Scientist: The target is small ubiquitin-related modifier 3: MSEEKPKEGVKTENDHINLKVAGQDGSVVQFKIKRHTPLSKLMKAYCERQGLSMRQIRFRFDGQPINETDTPAQLEMEDEDTIDVFQQQTGGSASRGSVPTPNRCPDLCY

The starting nanobody is: EVQVVESGGGLVQPGGSLRLSCAASGFSFSTYKVLIGWYRQAPGNQHERVAIITKGGTGYYPDSVKGRFTISRDNAKNTGYLQMNSLKSEDTAVYYCATRVRWSPTERPFYWGQGTQVTVSS

This is the structural model for those sequences.
């Protein structure tokens, strides 16, 4: 969600996109965000709503990590797209298994 | 059959330049919404995205390569490119091209090439 005021109070759906954030527990939280706003704002909002810290979880879109400066426009996200959330375990990071994508994804498999 | 093939890697001295190519087949950059990305992986590290270009031709870069790397695409030739200038030893890695092809709103798989080695050494 962008804090910046739009120019006229004429709202267009072109500027905004609805994104779903899906947790490993099957929960889904929906956010509306401008296409050019960094996804870090969405990730922070999700963490605050869920009572989590950014260090406890990872966000992925289409199987790839989301960089803090990525925007929906940059990743060509579409309305109702889903971002996946994975919790990162502290002190016991034994998740080493990688499942290759077609064409040998080097270490980011879905 | 979808294929993605990188080329253009090699050995260069620091400060040198290389141009990588990413040739795709089995789908058309003109027909489908295709997001092209270049990724690299050095030994012992996770892979890192170094460039991404939208169908509209806008490129995006992390700070580590911004100003030195330029991604481009030629939709008529079904080919993406990565121009790498002012190369540093830290840029040594296997470089991968990935194309995200939108077959449908919910079907947008990534197709990866086999990688091309870039070695920057004095």
């Amino acid at each position: 969600m962008s804090e910046e005021k739009p120019k006229e109070g004429v709202k267009t759906e072109n500027d905004h996109i609805n994104l779903k954030v899906a947790g490993q527990d099957g929960s889904v939280v929906q956010f509306k965000i401008k296409r050019h706003t960094p996804l870090s704002k969405l990730m922070k909002a999700y963490c605050e709503r869920q009572g989590l810290s950014m260090r406890q979880i990872r966000f992925r879109f289409d199987g790839q990590p989301i960089n803090e400066t990525d925007t929906p426009a940059q990743l060509e996200m579409e309305d109702e797209d889903t971002i996946d959330v994975f919790q990162q375990q502290t002190g016991g990071s034994a998740s080493r298994g990688s499942v290759p994508t077609p064409n040998r994804c080097p270490d980011l498999c879905y | 059959e979808v294929q993605v093939v990188e080329s253009g890697g090699g050995l260069v001295q620091p400060g040198g330049s290389l141009r990588l190519s990413c040739a795709a087949s089995g789908f058309s950059f003109s027909t489908y919404k295709v997001l092209i990305g270049w990724y690299r992986q050095a030994p012992g590290n996770q892979h890192e995205r170094v460039a991404i270009i939208t169908k509209g031709g806008t490129g995006y870069y992390p700070d580590s390569v911004k100003g030195r790397f330029t991604i481009s695409r030629d939709n008529a030739k079904n080919t993406g490119y990565l121009q790498m200038n002012s190369l540093k030893s830290e840029d040594t890695a296997v470089y991968y091209c990935a194309t995200r092809v939108r077959w449908s709103p919910t079907e947008r798989p990534f197709y990866w090439g086999q990688g091309t080695q870039v070695t920057v050494s004095s």

Where do they meet?

Colleague: On a largely acidic patch of loops and helix, including target D62, D70, E76, E78 and D81. All three of the binder's CDR loops take part, along with some framework. Numbering is sequential along each chain, with no antibody scheme. Every structure and outcome here is computed, and none is measured.

Scientist: Take the start as the reference, to be replaced whenever a variant beats it. Does R108F reduce binding to the target?

Colleague: Yes, predicted binding falls sharply. R108 in CDR3 forms salt bridges with target D62 and D81. Phenylalanine has no charge to pair with them, which may be why the variant finds no reliable pose.

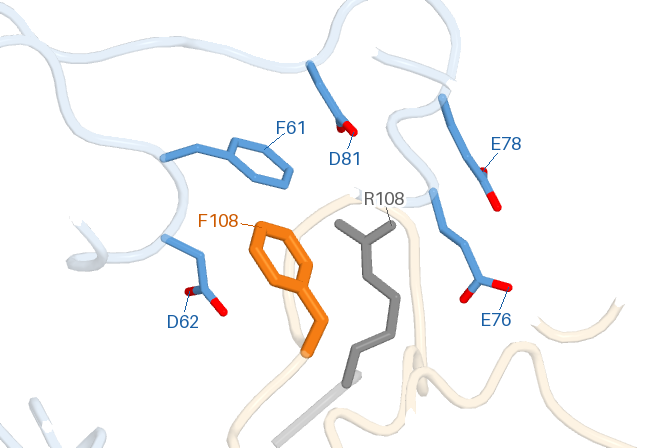
R108F near target D62 and D81, with the old side chain gray, the new one orange and target residues blue. Dashes in these pictures mark polar contacts in a single prediction; the discussion ignores those that don't recur across predictions.

Scientist: Is binding impaired by K33R/V34K?

Colleague: Yes, severely, in the prediction. In CDR1, K33 rests against target E76 and pairs with target E78, while V34 only grazes that E76. Extra positive charge might seem suitable here, but the variant's placement is uncertain, and neither edit can be blamed alone.

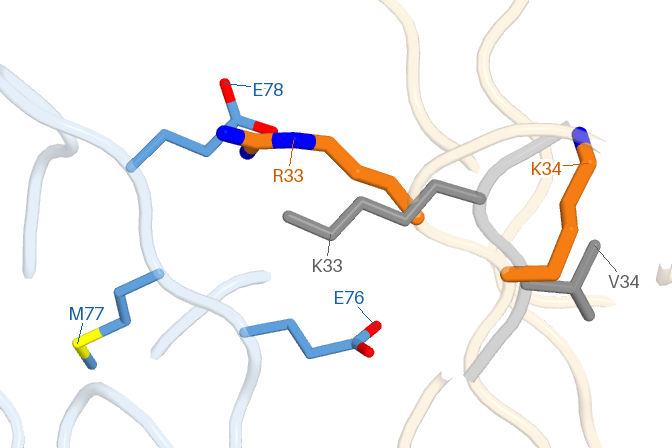
K33R/V34K laid onto the reference pose, beside target E76, M77 and E78.

Scientist: What is your best estimate: does R108Q/Y111W strengthen, weaken or preserve binding?

Colleague: It weakens it greatly, by this estimate. Glutamine cannot keep R108's salt bridges, and tryptophan enlarges a CDR3 residue that just brushes target N103. Lost charge is a plausible cause, though no dependable pose confirms it.

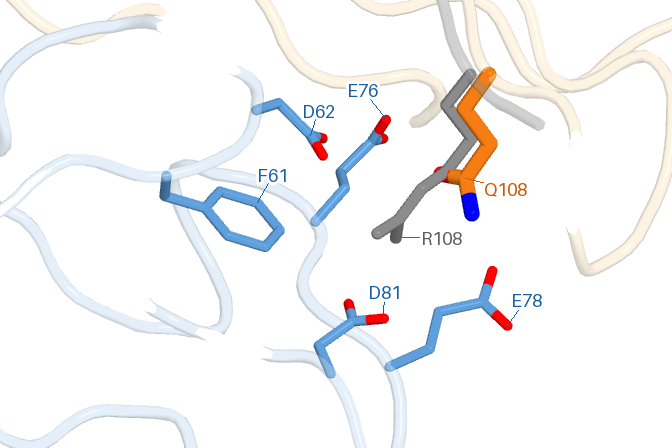
R108Q laid onto the reference pose, near target D62 and D81.

Scientist: Does K55R/Y111R reduce binding?

Colleague: Yes, it is predicted to. K55 in CDR2 makes a backbone hydrogen bond to target E76, which arginine could in principle keep, and Y111 hardly reaches the target. The new contacts are unresolved, and the old ones don't explain the loss.

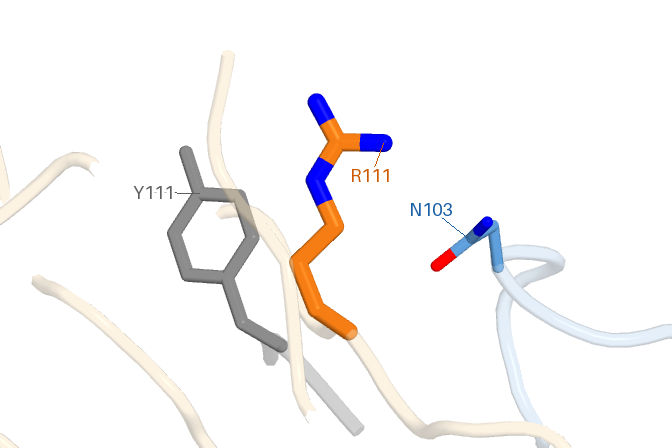
Y111R beside target N103.

Scientist: Is binding impaired by Y60Q?

Colleague: Yes, modelled binding is much poorer. Y60 in CDR2 lies against target Q74. Flexible glutamine probably cannot replace the broad, flat surface of the ring, and the binder no longer docks convincingly.

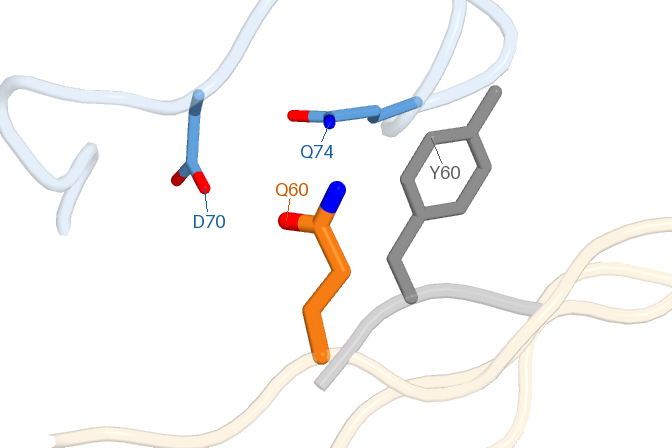
Y60Q with target D70 and Q74.

Scientist: Would you estimate that T54S/P105I strengthens, weakens or preserves binding?

Colleague: Weakens, and heavily, by this estimate. Serine removes a methyl group from T54, a CDR2 residue touching target E76. P105 in CDR3 has no steady contact, but replacing it could alter the loop's shape. Without a settled pose, either edit could be responsible.

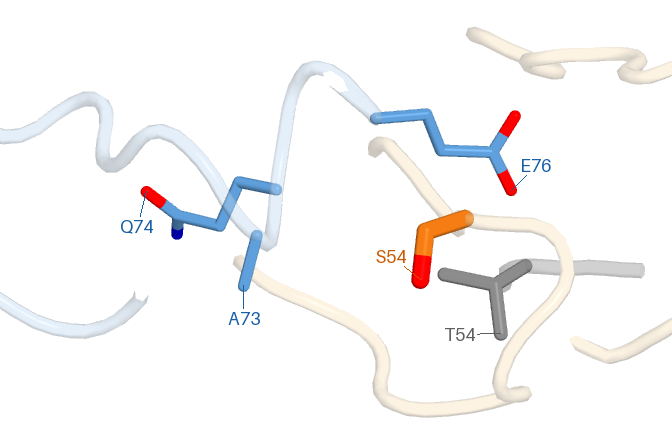
T54S with target A73, Q74 and E76.

Scientist: Does Y60F reduce binding?

Colleague: Yes, predicted binding drops, though less than with glutamine. Phenylalanine keeps the ring that meets target Q74 and loses only the hydroxyl. Its placement is uncertain, but the two variants together suggest that both ring and hydroxyl matter.

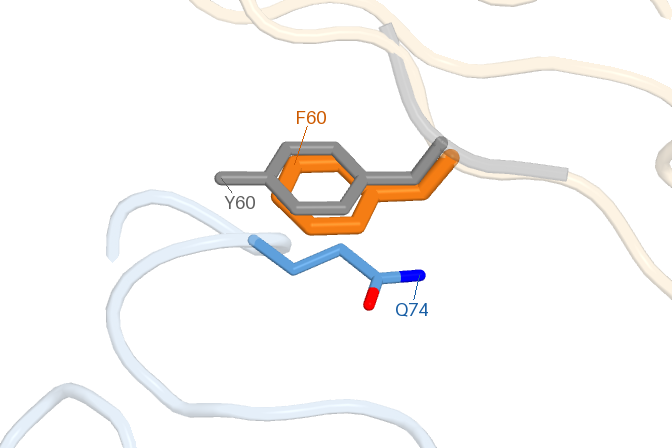
Y60F beside target Q74.

Scientist: Is binding impaired by R102F/Y111F?

Colleague: Yes, the computed loss is large, and no clear pose emerges. R102 in CDR3 lies along target E78 and forms a salt bridge with it. Losing that seems more costly than trimming Y111's hydroxyl, but the edits aren't tested separately.

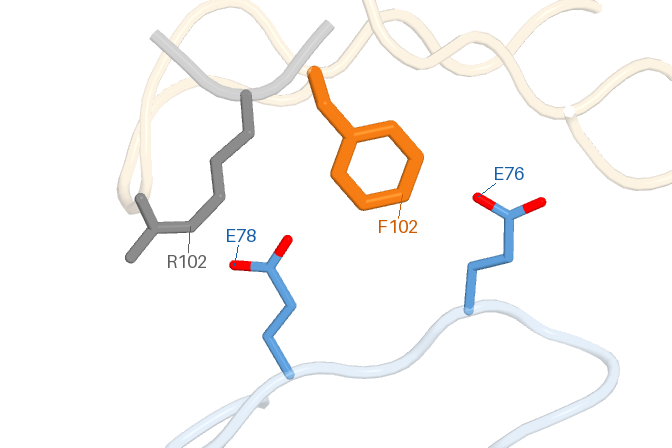
R102F with target E76 and E78.

Scientist: What is your estimate for L35I: stronger, weaker or preserved binding?

Colleague: Far weaker, by this estimate. L35 in CDR1 nestles against target L75 and E76. Isoleucine is similarly hydrophobic but branches closer to the backbone, so its failure to dock reliably suggests that shape matters here.

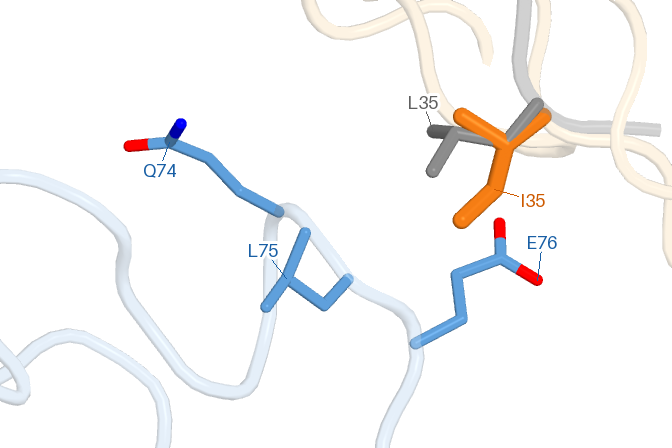
L35I with target Q74, L75 and E76.

Scientist: Does L35K/R108Y reduce binding?

Colleague: Yes, drastically, in the prediction. Lysine puts a charge where leucine meets target L75, while tyrosine removes the charge paired with target D62 and D81. Either could account for the poorly defined complex.

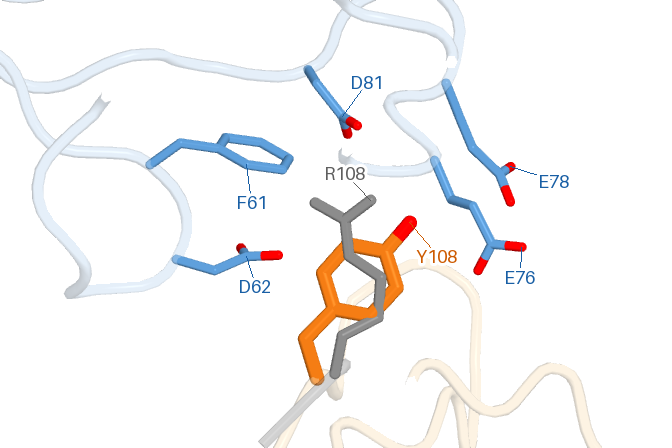
R108Y laid onto the reference pose, near target D62 and D81.

Scientist: Is binding impaired by L35R?

Colleague: Yes, it is predicted to suffer, though less than with isoleucine. Arginine's long stem might partly replace leucine against target L75 and E76, but there is no trustworthy pose to show it. The start remains the reference.

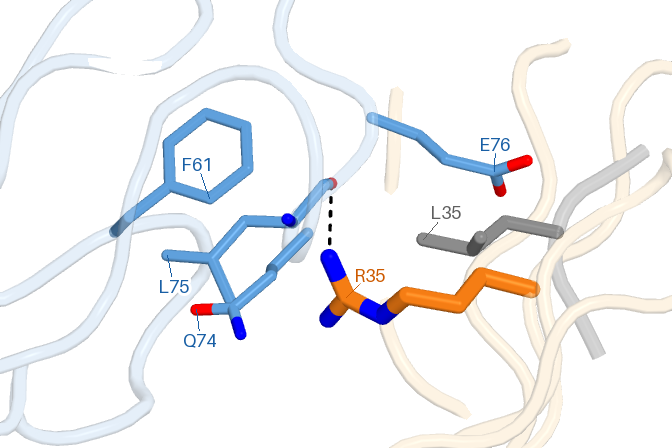
L35R with target F61, Q74, L75 and E76.

Scientist: By your best estimate, does P105R/F110Y strengthen, weaken or preserve binding?

Colleague: It strengthens it greatly, by this estimate, and becomes the reference. Where proline has no steady partner, R105 forms a salt bridge with target D81 and a hydrogen bond to the backbone of target D79. Y110, also in CDR3, keeps phenylalanine's packing against target D62 and Q64. The added charge pairing is an attractive explanation, but the pose shifts too, and neither edit is isolated.

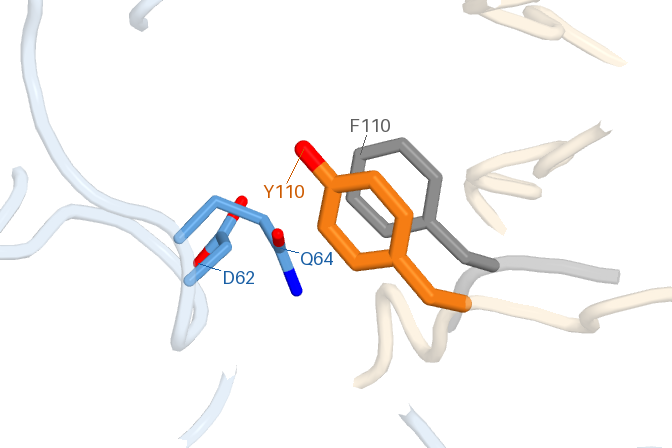
F110Y with target D62 and Q64.

Scientist: On that reference, does T54N/R108Y reduce binding?

Colleague: Yes, predicted binding is far lower. R108 now lies against target D62 and pairs with target D62, E78 and D81, salt bridges that tyrosine cannot make. Asparagine also changes the shape that T54 presents to target E76. The new arrangement is unclear, as is each edit's share.

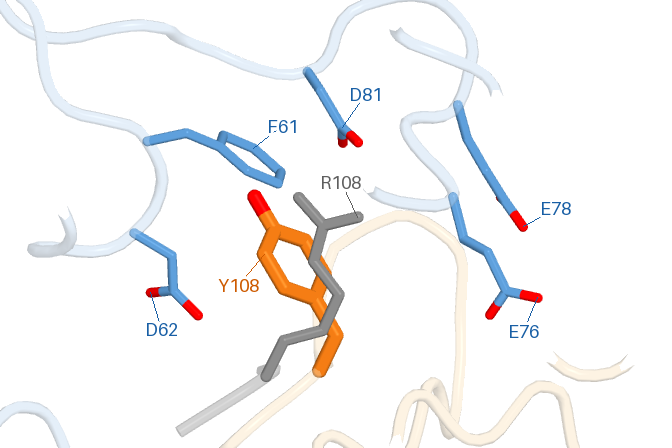
R108Y with target D62, E78 and D81.

Scientist: Is binding impaired by R100S?

Colleague: Yes, badly, as modelled. R100 in CDR3 both touches and pairs with target D62, and hydrogen-bonds to the backbone of target L75 and E76. Serine is uncharged and probably too short to link those stretches, and the binder finds no firm placement.

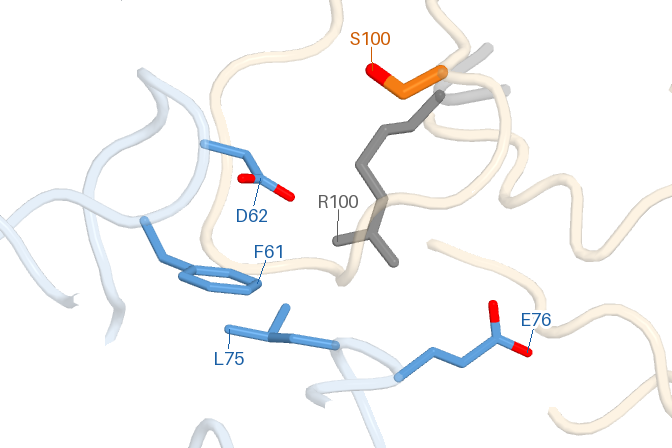
R100S laid onto the reference pose, near target D62, L75 and E76.

Scientist: Would you expect R108H to strengthen, weaken or preserve binding?

Colleague: Strengthen, by this estimate, and it joins P105R/F110Y in the reference. Histidine gives up arginine's salt bridges but stays against target D62 and hydrogen-bonds to it. The pose shifts: binder K33 regains its salt bridge with target E78, while binder R102 gains one with target D81 and a hydrogen bond to the backbone of target E76. A compact polar ring may let these other residues engage the acids better.

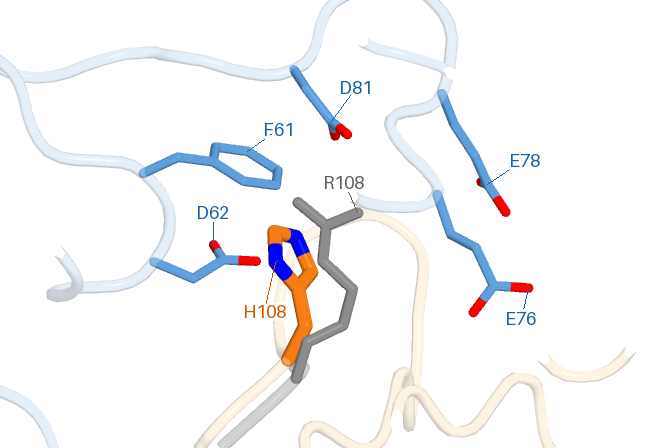
R108H with target D62, E76, E78 and D81.

Scientist: Does adding V34Y reduce binding?

Colleague: Yes, by a wide predicted margin. V34 scarcely meets target E76, so its contacts don't explain this. A bulky ring might disturb CDR1 between K33 and L35, but the variant's pose is too uncertain to say.

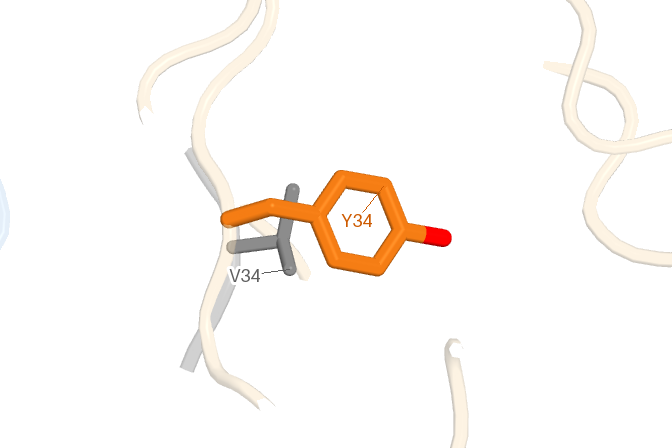
V34Y, with no target residue close enough to be drawn.

Scientist: Is binding impaired by T54E/R100Y?

Colleague: Yes, computed binding falls steeply, with no convincing pose. Glutamate brings a negative charge to a position touching target E76. Tyrosine displaces the arginine that holds target D62 and the backbone of target L75. Repulsion and lost pairing could both contribute.

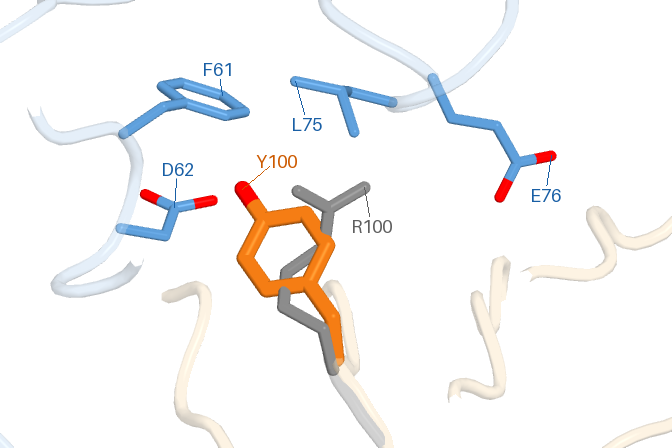
R100Y laid onto the reference pose, near target D62, L75 and E76.

Scientist: And your estimate for H108Y: does it strengthen, weaken or preserve binding?

Colleague: It weakens it greatly, by this estimate. H108 sits against target D62 and hydrogen-bonds to it. Tyrosine can donate a hydrogen bond too, but its greater size and reach may not fit, and its placement is unresolved.

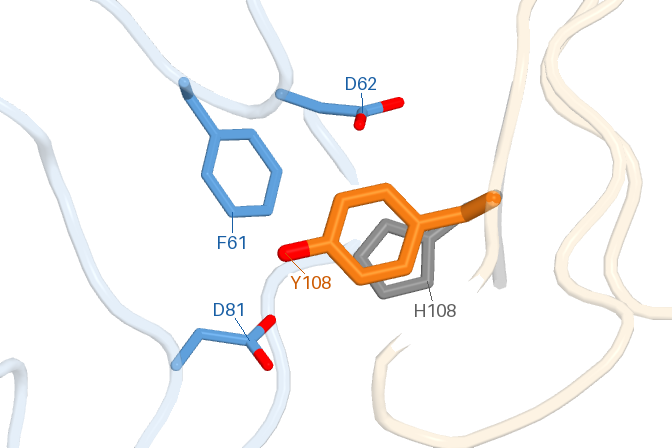
H108Y with target F61, D62 and D81.

Scientist: Does L35F/Y60N reduce binding?

Colleague: Yes, the predicted reduction is large. Phenylalanine adds bulk where L35 meets target L75 and E76, and asparagine removes the ring resting on target Q74. No reliable pose separates the effects, though single edits show that both positions are sensitive.

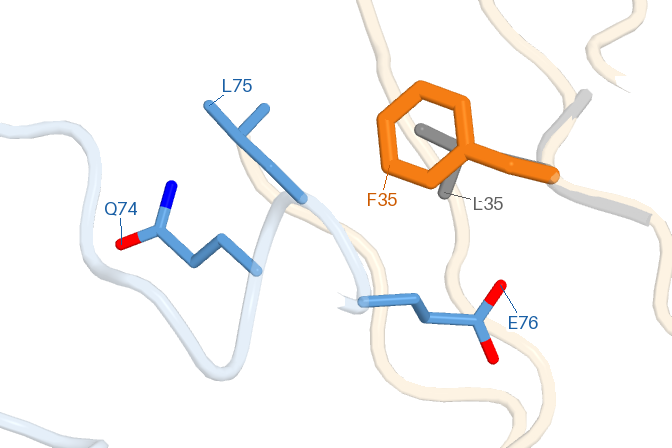
L35F laid onto the reference pose, near target Q74, L75 and E76.

Scientist: Which design comes out best overall?

Colleague: The one carrying P105R/R108H/F110Y. It ranks far above the start, and its predicted interface is moderately confident. Its sequence is: EVQVVESGGGLVQPGGSLRLSCAASGFSFSTYKVLIGWYRQAPGNQHERVAIITKGGTGYYPDSVKGRFTISRDNAKNTGYLQMNSLKSEDTAVYYCATRVRWSRTEHPYYWGQGTQVTVSS

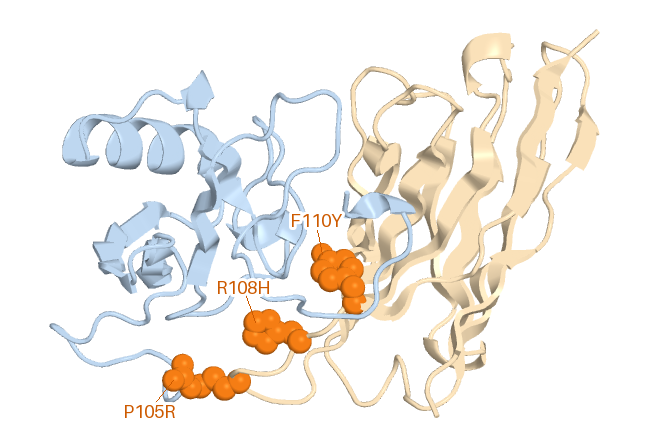
The whole final complex, with the target pale blue, the binder pale orange and the side chains changed by P105R/R108H/F110Y as orange spheres.

Scientist: So what does this target want from a binder?

Colleague: The predictions favor well-placed positive charges: binder R100 against target D62, binder K33 against target E78, and binder R102 against target E78 and D81. At binder position 108 they prefer histidine, hydrogen-bonded to target D62, even over arginine. Binder R105 and Y110 are favored as a pair, although only Y110 keeps a steady contact in the final complex, against target D62 and Q64.

Around those charges they favor close packing, with binder L35 on target L75 and E76, binder T54 on target E76, and binder Y60 on target Q74. The framework's H47, R49 and W112 also meet the target, as does I52 in CDR2, but no variant tests them.

They disfavor phenylalanine or tyrosine at binder position 108, shortening R100, enlarging V34, and even conservative swaps at L35 or Y60. Positive charge added indiscriminately fares poorly too, as L35R shows: on this acidic surface, a side chain seems to need the shape and reach to meet its partner.